# Design review: a minibinder against NH(3)-dependent NAD(+) synthetase

The target was NH(3)-dependent NAD(+) synthetase, which catalyses the last step of NAD(+) biosynthesis. The site lay along a helix bearing both charged and hydrophobic side chains, and extended onto a neighbouring strand and loops.

Target sequence: MKTEYYRLVDELRNFFRRVHHKKAVLGVSGGVDSAVVLKLCCDALSPKNVTALIMPELGLTQKQNIEDGLMIARKFKVKAVQVPINPYLEAFSSLAWKQSKVALMNIKSRIRAVLLYNYANSNNALVVGTSNKSEILLGYGTKYGDLACDVLPIGDLLKTQIYEMARFLAIPEPIIRKRPSAELTVGQTDEADLGASYAKLDGILRKVLLDEKLNKKDNLVKKTLQRMERNKHKRESPPILELK

Starting minibinder, 65 residues: GPTDKDIRDEVRGVSVTTDLADGMTDEQVIAKAKRDWPDATEAEIRADLAAARTFLVARGILKDQ

Backbone model:
Amino acid sequence: MKTEYYRLVDELRNFFRRVHHKKAVLGVSGGVDSAVVLKLCCDALSPKNVTALIMPELGLTQKQNIEDGLMIARKFKVKAVQVPINPYLEAFSSLAWKQSKVALMNIKSRIRAVLLYNYANSNNALVVGTSNKSEILLGYGTKYGDLACDVLPIGDLLKTQIYEMARFLAIPEPIIRKRPSAELTVGQTDEADLGASYAKLDGILRKVLLDEKLNKKDNLVKKTLQRMERNKHKRESPPILELK
Amino acid sequence: GPTDKDIRDEVRGVSVTTDLADGMTDEQVIAKAKRDWPDATEAEIRADLAAARTFLVARGILKDQ
Repeated sequence: MKTEYYRLVDELRNFFRRVHHKKAVLGVSGGVDSAVVLKLCCDALSPKNVTALIMPELGLTQKQNIEDGLMIARKFKVKAVQVPINPYLEAFSSLAWKQSKVALMNIKSRIRAVLLYNYANSNNALVVGTSNKSEILLGYGTKYGDLACDVLPIGDLLKTQIYEMARFLAIPEPIIRKRPSAELTVGQTDEADLGASYAKLDGILRKVLLDEKLNKKDNLVKKTLQRMERNKHKRESPPILELK
Repeated sequence: GPTDKDIRDEVRGVSVTTDLADGMTDEQVIAKAKRDWPDATEAEIRADLAAARTFLVARGILKDQ
């Protein structure tokens, strides 16, 4: 992972140089993906040019995740700003239409995107995303929410590769061992939502990426391919209807 | 950069704020913080609690007393 890590540091530094920006802002959840991205940003840009937004839903977000997010940001000498999303959620509690459960979950991710871009615009920073390749391929994320960003430093890494990189970086083991969760509802985990472990899912995804044969009679393989196809639109720009 | 103590103090502040927002009483928050941060004085924990209340009231998460 050392070679891959420092290559990503160099690519991130070159990207910021090309677009004439020095400062980065990202959401730091206390999970492993944001911890790895935070370290990447520090090595590419210097800690003084990086800001962590810690955006809990108080009453839902696990206290340990808030504490770990603050701890890791401060250990990397990064400015951390706590912005509970509760007041902004309240503004969306009553609309002219009945809101579905999916809409109520997704608005949380979209509020966080709004906070990130407002900070970025106010401070001449870019929004750095924390989505990995497994999430992108599976479409596991909120369109124009946690998927909204200016650059994805770990978007070419499967979730299982993120764990390897986190250990190389000496990210604290309690952060690495957490079950992945978007924390949009009580008790939610990624693997429960996806119906399998990332180890199993990434095994399938590697074969897709390498154009290797898959056992299409296997139920998990079928569901995974269907999920990838169903969510393809999250990986693409809006279609432009051509007049020619 | 921040010392280890600075980080512990900041994390304790976040912990106190979260517990208060979750509906714990002042006494429950203080007792829990004493167990979780044995190096912190009661005066430090009470300062955290006061700051936490100001923070949460300013954001409409708690009501003024």

All structures and binding effects described here were computed, not measured.

In the starting design, the first baseline, helix 1 supplied most of the interface. Its I7, V11 and V14 covered a patch around the target's I66, L70 and M71, while its E10 and D19 formed salt bridges with target R74 and K63, respectively. Binder F55 and I61 rested near target P84.

## 1. I61T

I61T greatly reduced predicted binding. In the loop after binder helix 3, I61 had packed against target P84 and N86, but the threonine mutant could not be placed reliably. Threonine keeps the branched shape while being smaller and more polar, so this patch probably needed the hydrophobic surface of isoleucine.

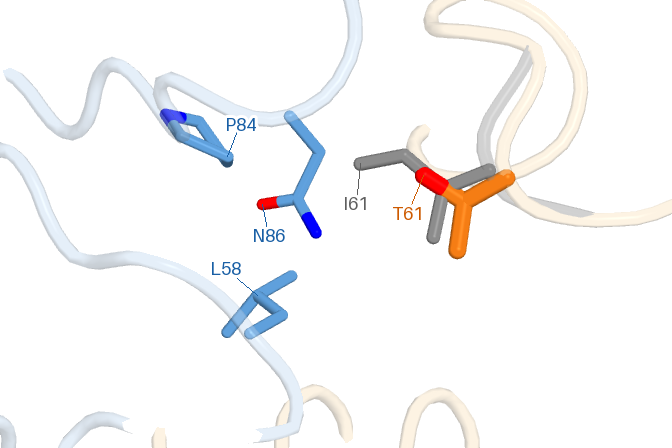
I61T laid onto the baseline pose near target L58, P84 and N86, with the old side chain gray, the new one orange and target residues blue. Here and below, any dashes link polar atoms that lie close in one sampled model; the discussion ignores those that don't recur across predictions.

## 2. W37F

With W37F, the modelled interaction got weaker. The binder's loop residue W37 had only grazed target E67, and phenylalanine made no steady contact. Packing was also lost between binder V11 and target L70, and between binder S15 and target E67. The larger ring may therefore have helped to position helix 1.

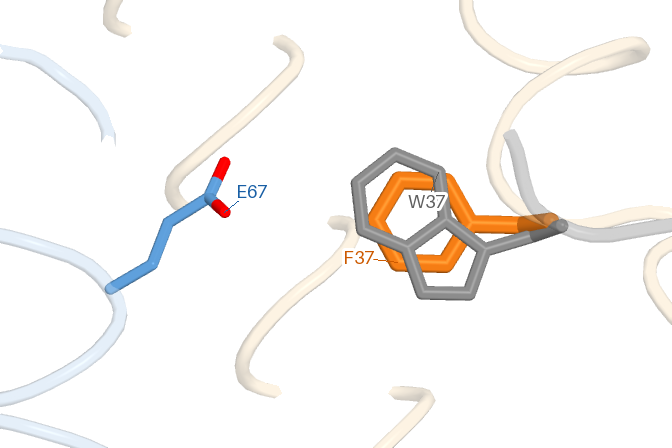
W37F beside target E67.

## 3. P2D, E10M and R59D

Together, P2D, E10M and R59D were predicted to impair binding severely. Binder P2 and E10 had both lain against target R74, with E10 supplying a salt bridge, while R59 in helix 3 had brushed target P84 and P87. No dependable pose emerged. Methionine cannot form that bridge, which is a plausible cause, although the effects of the mutations could not be separated.

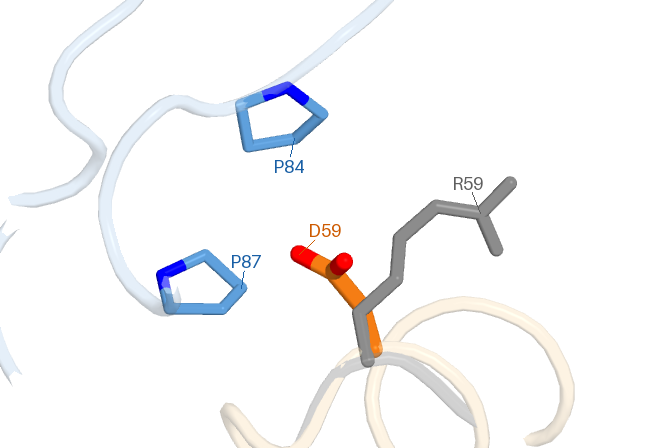
R59D laid onto the baseline pose, with target P84 and P87.

## 4. D19G

Predicted binding was much weaker with D19G. In binder helix 1, D19 had both packed against target K63 and paired with its charge, and the mutant's placement was uncertain. Glycine removes the side chain and also tends to destabilize helices, so either effect could have contributed.

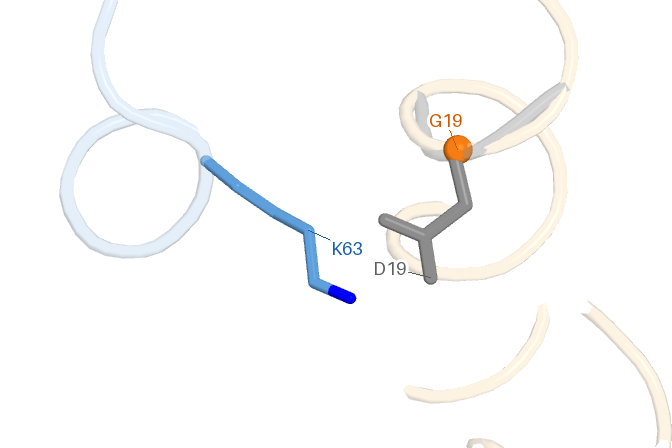
D19G superimposed on the baseline pose near target K63.

## 5. F55I

F55I made the modelled interaction far weaker. The aromatic ring on binder helix 3 had rested on target Q82 and P84, and without it no reliable binding arrangement was found. Flat rings often pack well against proline. Isoleucine, though hydrophobic, probably lacked the necessary shape and reach.

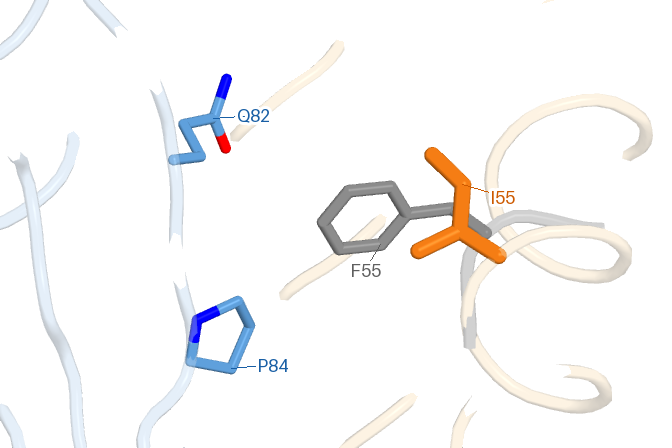
F55I laid onto the baseline pose, with target Q82 and P84.

## 6. V14E, D19A and F55V

The combination of V14E, D19A and F55V sharply reduced predicted binding. The binder adopted a different pose, in which E14 formed a salt bridge with target R7, whereas V14 had packed against target I66 and L70. Binder A19 and V55 made no steady contacts, giving up target K63, Q82 and P84. Putting a charge on a hydrophobic patch while trimming two other contacts likely disfavored the original pose, and the new bridge did not compensate.

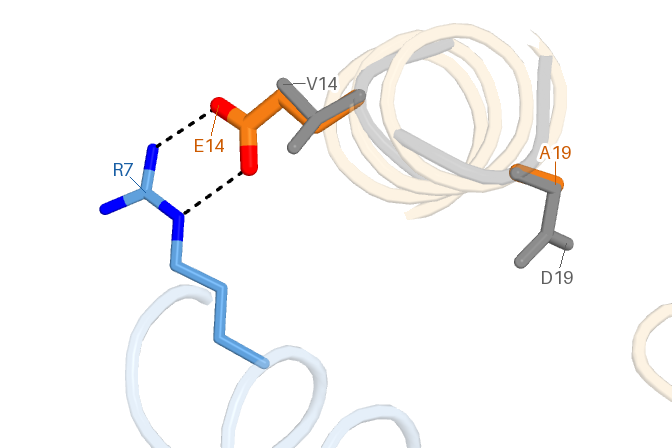
V14E and D19A with target R7, the old binder laid onto the new pose.

## 7. T18V

T18V greatly improved predicted binding, and this mutant became the baseline. Position 18, in binder helix 1, packed against target K63 both before and after. Replacing a hydroxyl with a methyl group may have better suited the hydrocarbon stem of that lysine without adding much bulk.

The contacts alone did not explain the gain. Binder S15 stopped packing against target E67, and binder D22 lost its hydrogen bond to the backbone of target G59.

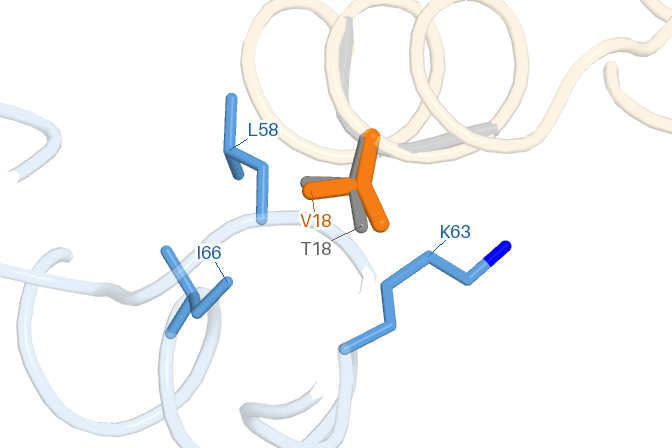
T18V among target L58, K63 and I66.

## 8. D22E, D36Q and T54I

Predicted binding fell steeply with D22E, D36Q and T54I. The longer E22 in binder helix 1 packed against target G59 and hydrogen-bonded to its backbone, where D22 had hardly reached. In helix 2, Q36 skimmed target E67 as well as K63, while position 54 in helix 3 had no steady target contact in either form. These contacts did not account for the loss.

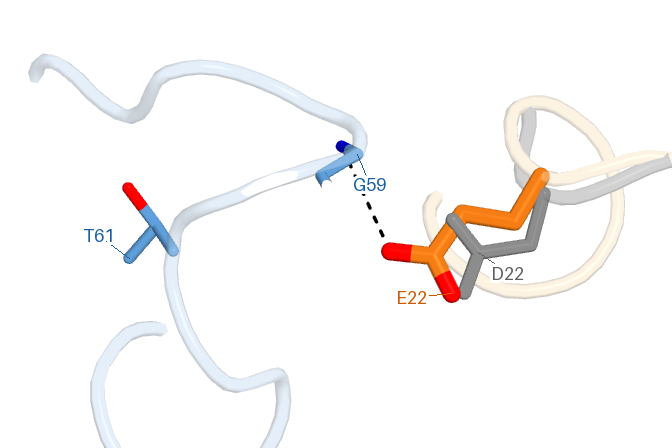
D22E beside target G59 and T61.

## 9. R8E, W37F and V57R

The modelled interaction became much weaker with R8E, W37F and V57R. Binder positions 8 and 57, in helices 1 and 3, made no steady target contact before or after, and F37 lost the tryptophan's light touch on target E67. W37F had been unfavorable alone and probably contributed, but the share of the two charge changes was unknown.

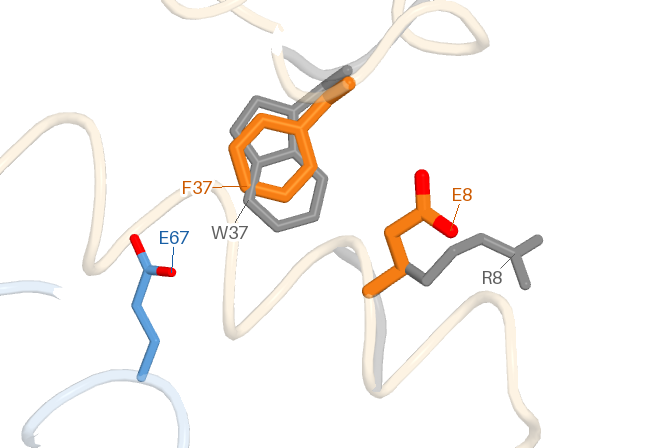
W37F and R8E, shown with target E67.

## 10. T17L, A47R and V57R

T17L, A47R and V57R were predicted to improve binding, and all three joined T18V in the baseline. In binder helix 1, L17 packed against target L58, where threonine had made no steady contact. Binder V14 also gained packing against target Q82. Positions 47 and 57 in helix 3 remained without steady target contacts. The new leucine pairing was the most direct explanation, since it extended the hydrophobic interface, but T17L was never tested alone.

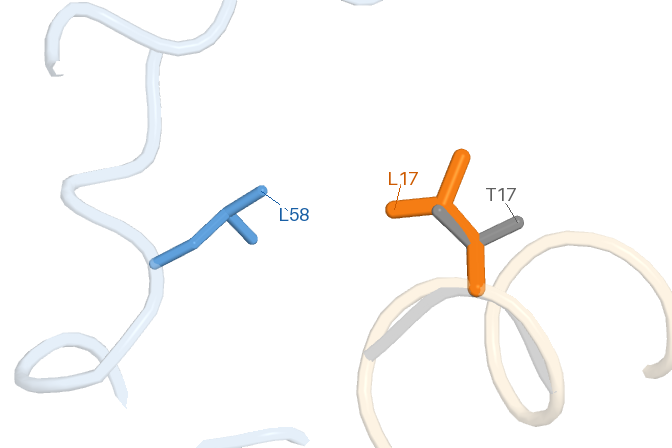
T17L next to target L58.

## 11. D22E

D22E alone left predicted binding essentially unchanged and was not kept. The extra methylene again let binder E22 pack against target G59 and hydrogen-bond to its backbone. Such a bond may gain little when it competes with water and restrains a flexible side chain.

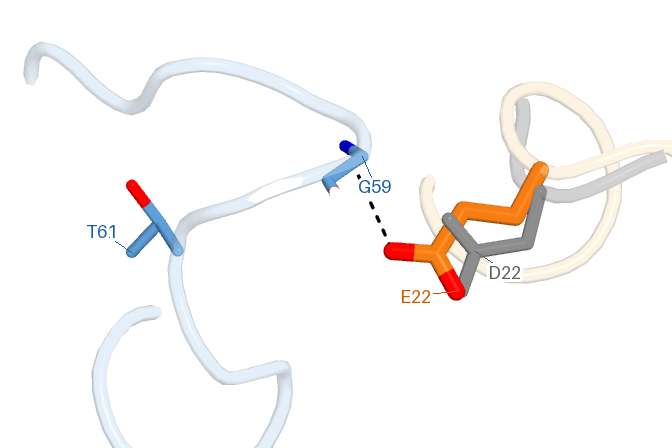
D22E with target G59 and T61.

## 12. D22E, K32D and D36Q

With D22E, K32D and D36Q, predicted binding stayed about the same, so the baseline was retained. Binder E22 made its contacts with target G59, and Q36 lightly touched target K63 and E67. In binder helix 2, K32D replaced a like charge near target K63 with a salt bridge. That looked favorable, but the lysine already had a partner in binder D19 and perhaps gained little from another.

Tolerance of D22E and D36Q here cast suspicion on T54I in mutant 8, although the backgrounds differed.

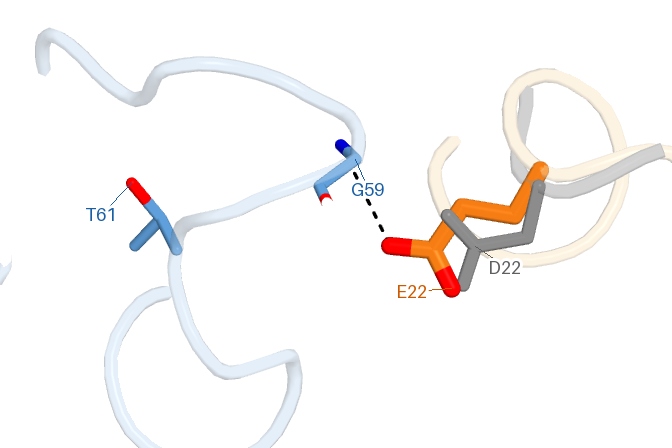
The D22E mutation of this mutant, near target G59 and T61.

## 13. V29I, R35A and E44Q

V29I, R35A and E44Q made no appreciable difference to predicted binding and were not carried forward. These positions in binder helices 2 and 3 had no steady contact with the target before or after, consistent with the neutral result.

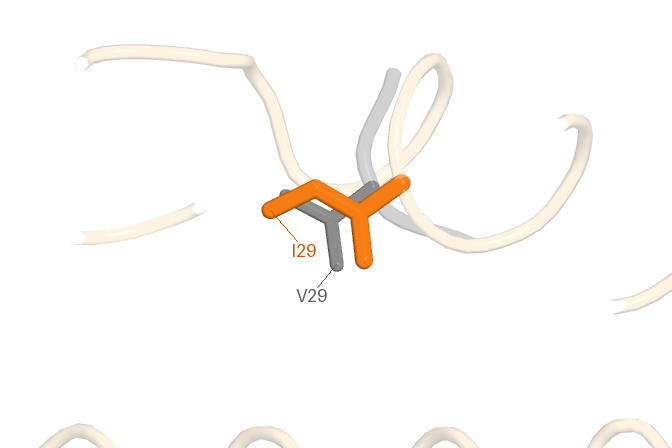
V29I, with no target residue close enough to be drawn.

## 14. E10D, V14F and V18I

E10D, V14F and V18I were predicted to impair binding heavily. All three altered the contact face of binder helix 1, where E10 had paired with target R74, V14 had nestled against target I66, L70 and Q82, and V18 had met target K63. The mutant had no trustworthy pose. Crowding by the larger side chains, especially phenylalanine, was a reasonable explanation, though the shortened acid could also have mattered.

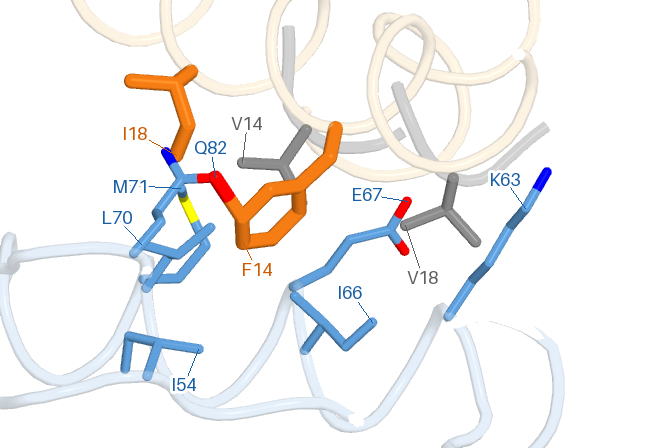
V14F and V18I with target I54, K63, I66, E67, L70, M71 and Q82.

## 15. V11L

V11L gave much weaker predicted binding. In the middle of the binder's contact helix, V11 had packed against target E67, L70 and M71, and leucine kept only E67 and L70. Binder P2, I7 and V14 also lost their packing against target R74, M71 and Q82, respectively, although binder E10 gained contact with target L70. The longer, differently branched side chain seemed to disturb the seating of the whole helix.

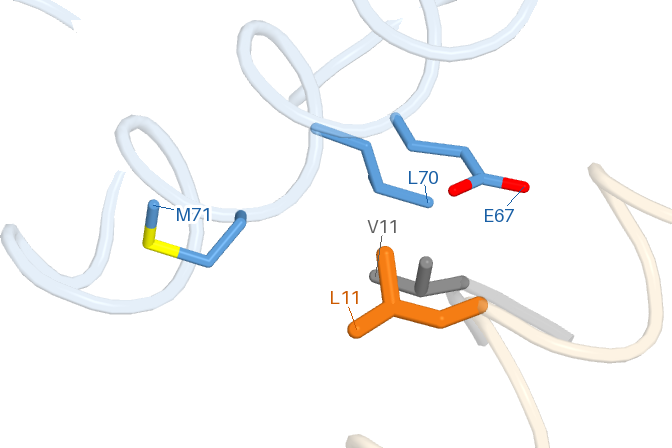
V11L against target E67, L70 and M71.

## 16. V11W, D19F and K32D

Predicted binding was greatly reduced by V11W, D19F and K32D, and the mutant's position on the target was unresolved. Tryptophan put a large ring where binder V11 had fitted against target E67, L70 and M71, and where even leucine had been unfavorable. D19F removed the acid paired with target K63. Either could have been responsible, and supplying another acid at binder position 32 did not rescue the combination.

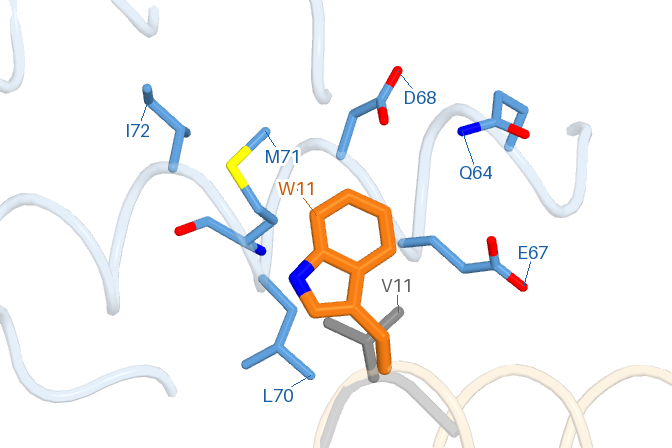
V11W laid onto the baseline pose, with target Q64, E67, D68, L70, M71 and I72.

## 17. E10D, L17M and D22W

E10D, L17M and D22W weakened the modelled interaction by a large margin. Yet all three helix 1 positions had partners: D10 bridged to target R74, M17 still packed against target L58, and W22 lay on target G59, which aspartate had only grazed. The contacts left the loss unexplained. A shorter acid, a more flexible hydrophobe or a bulky ring might each have worsened the fit.

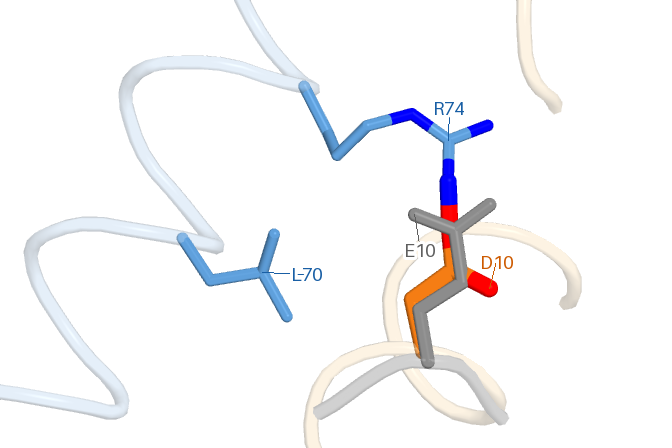
E10D with target L70 and R74.

## The best design

Mutant 10 was the best design overall. It carried T17L, T18V, A47R and V57R, had a confidently modelled interface, and was predicted to bind far more strongly than the starting design.

Final sequence: GPTDKDIRDEVRGVSVLVDLADGMTDEQVIAKAKRDWPDATEAEIRRDLAAARTFLRARGILKDQ

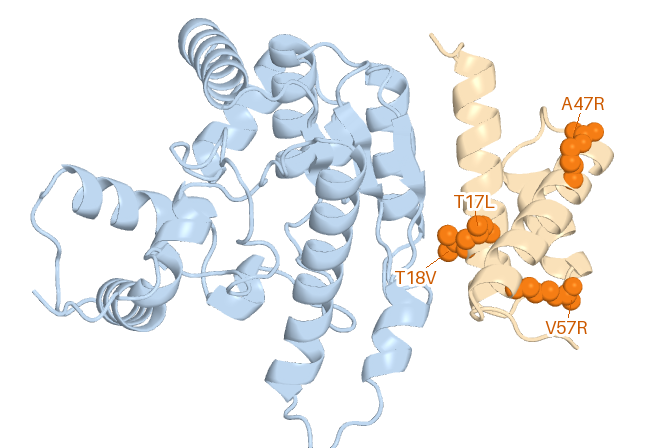
The final complex, with the target pale blue, the binder pale orange and the side chains changed by T17L, T18V, A47R and V57R as orange spheres.

## What this target wants from a binder

The predictions favored a helix with a closely fitting hydrophobic face. Binder I7, V11 and V14 covered the target's I66, L70 and M71 patch, V18 lay against target K63, and L17 and A21 met target L58. Valine had the clearest support at position 11, over leucine, and at position 18, over threonine. Evidence for V14 and L17 came only from combined mutations.

Polar contacts bordered this face. Binder D19 paired with target K63, binder S15 hydrogen-bonded to target K63 and E67, and binder E10 paired with target R74. Of these, only D19 was tested alone. A second patch, around target P84, favored an aromatic ring at binder position 55 and a sizeable aliphatic side chain at position 61. Binder W37 was preferred to phenylalanine despite little direct contact.

The predictions argued against enlarging binder V11, stripping the side chain from D19, or shrinking F55 or I61, and less directly against charge or bulk at position 14. Extra polar contacts from binder positions 22 and 32 brought no evident benefit. Both gains in predicted binding came from mutants that replaced a helix 1 threonine with a modest hydrophobic side chain while keeping the existing anchor residues.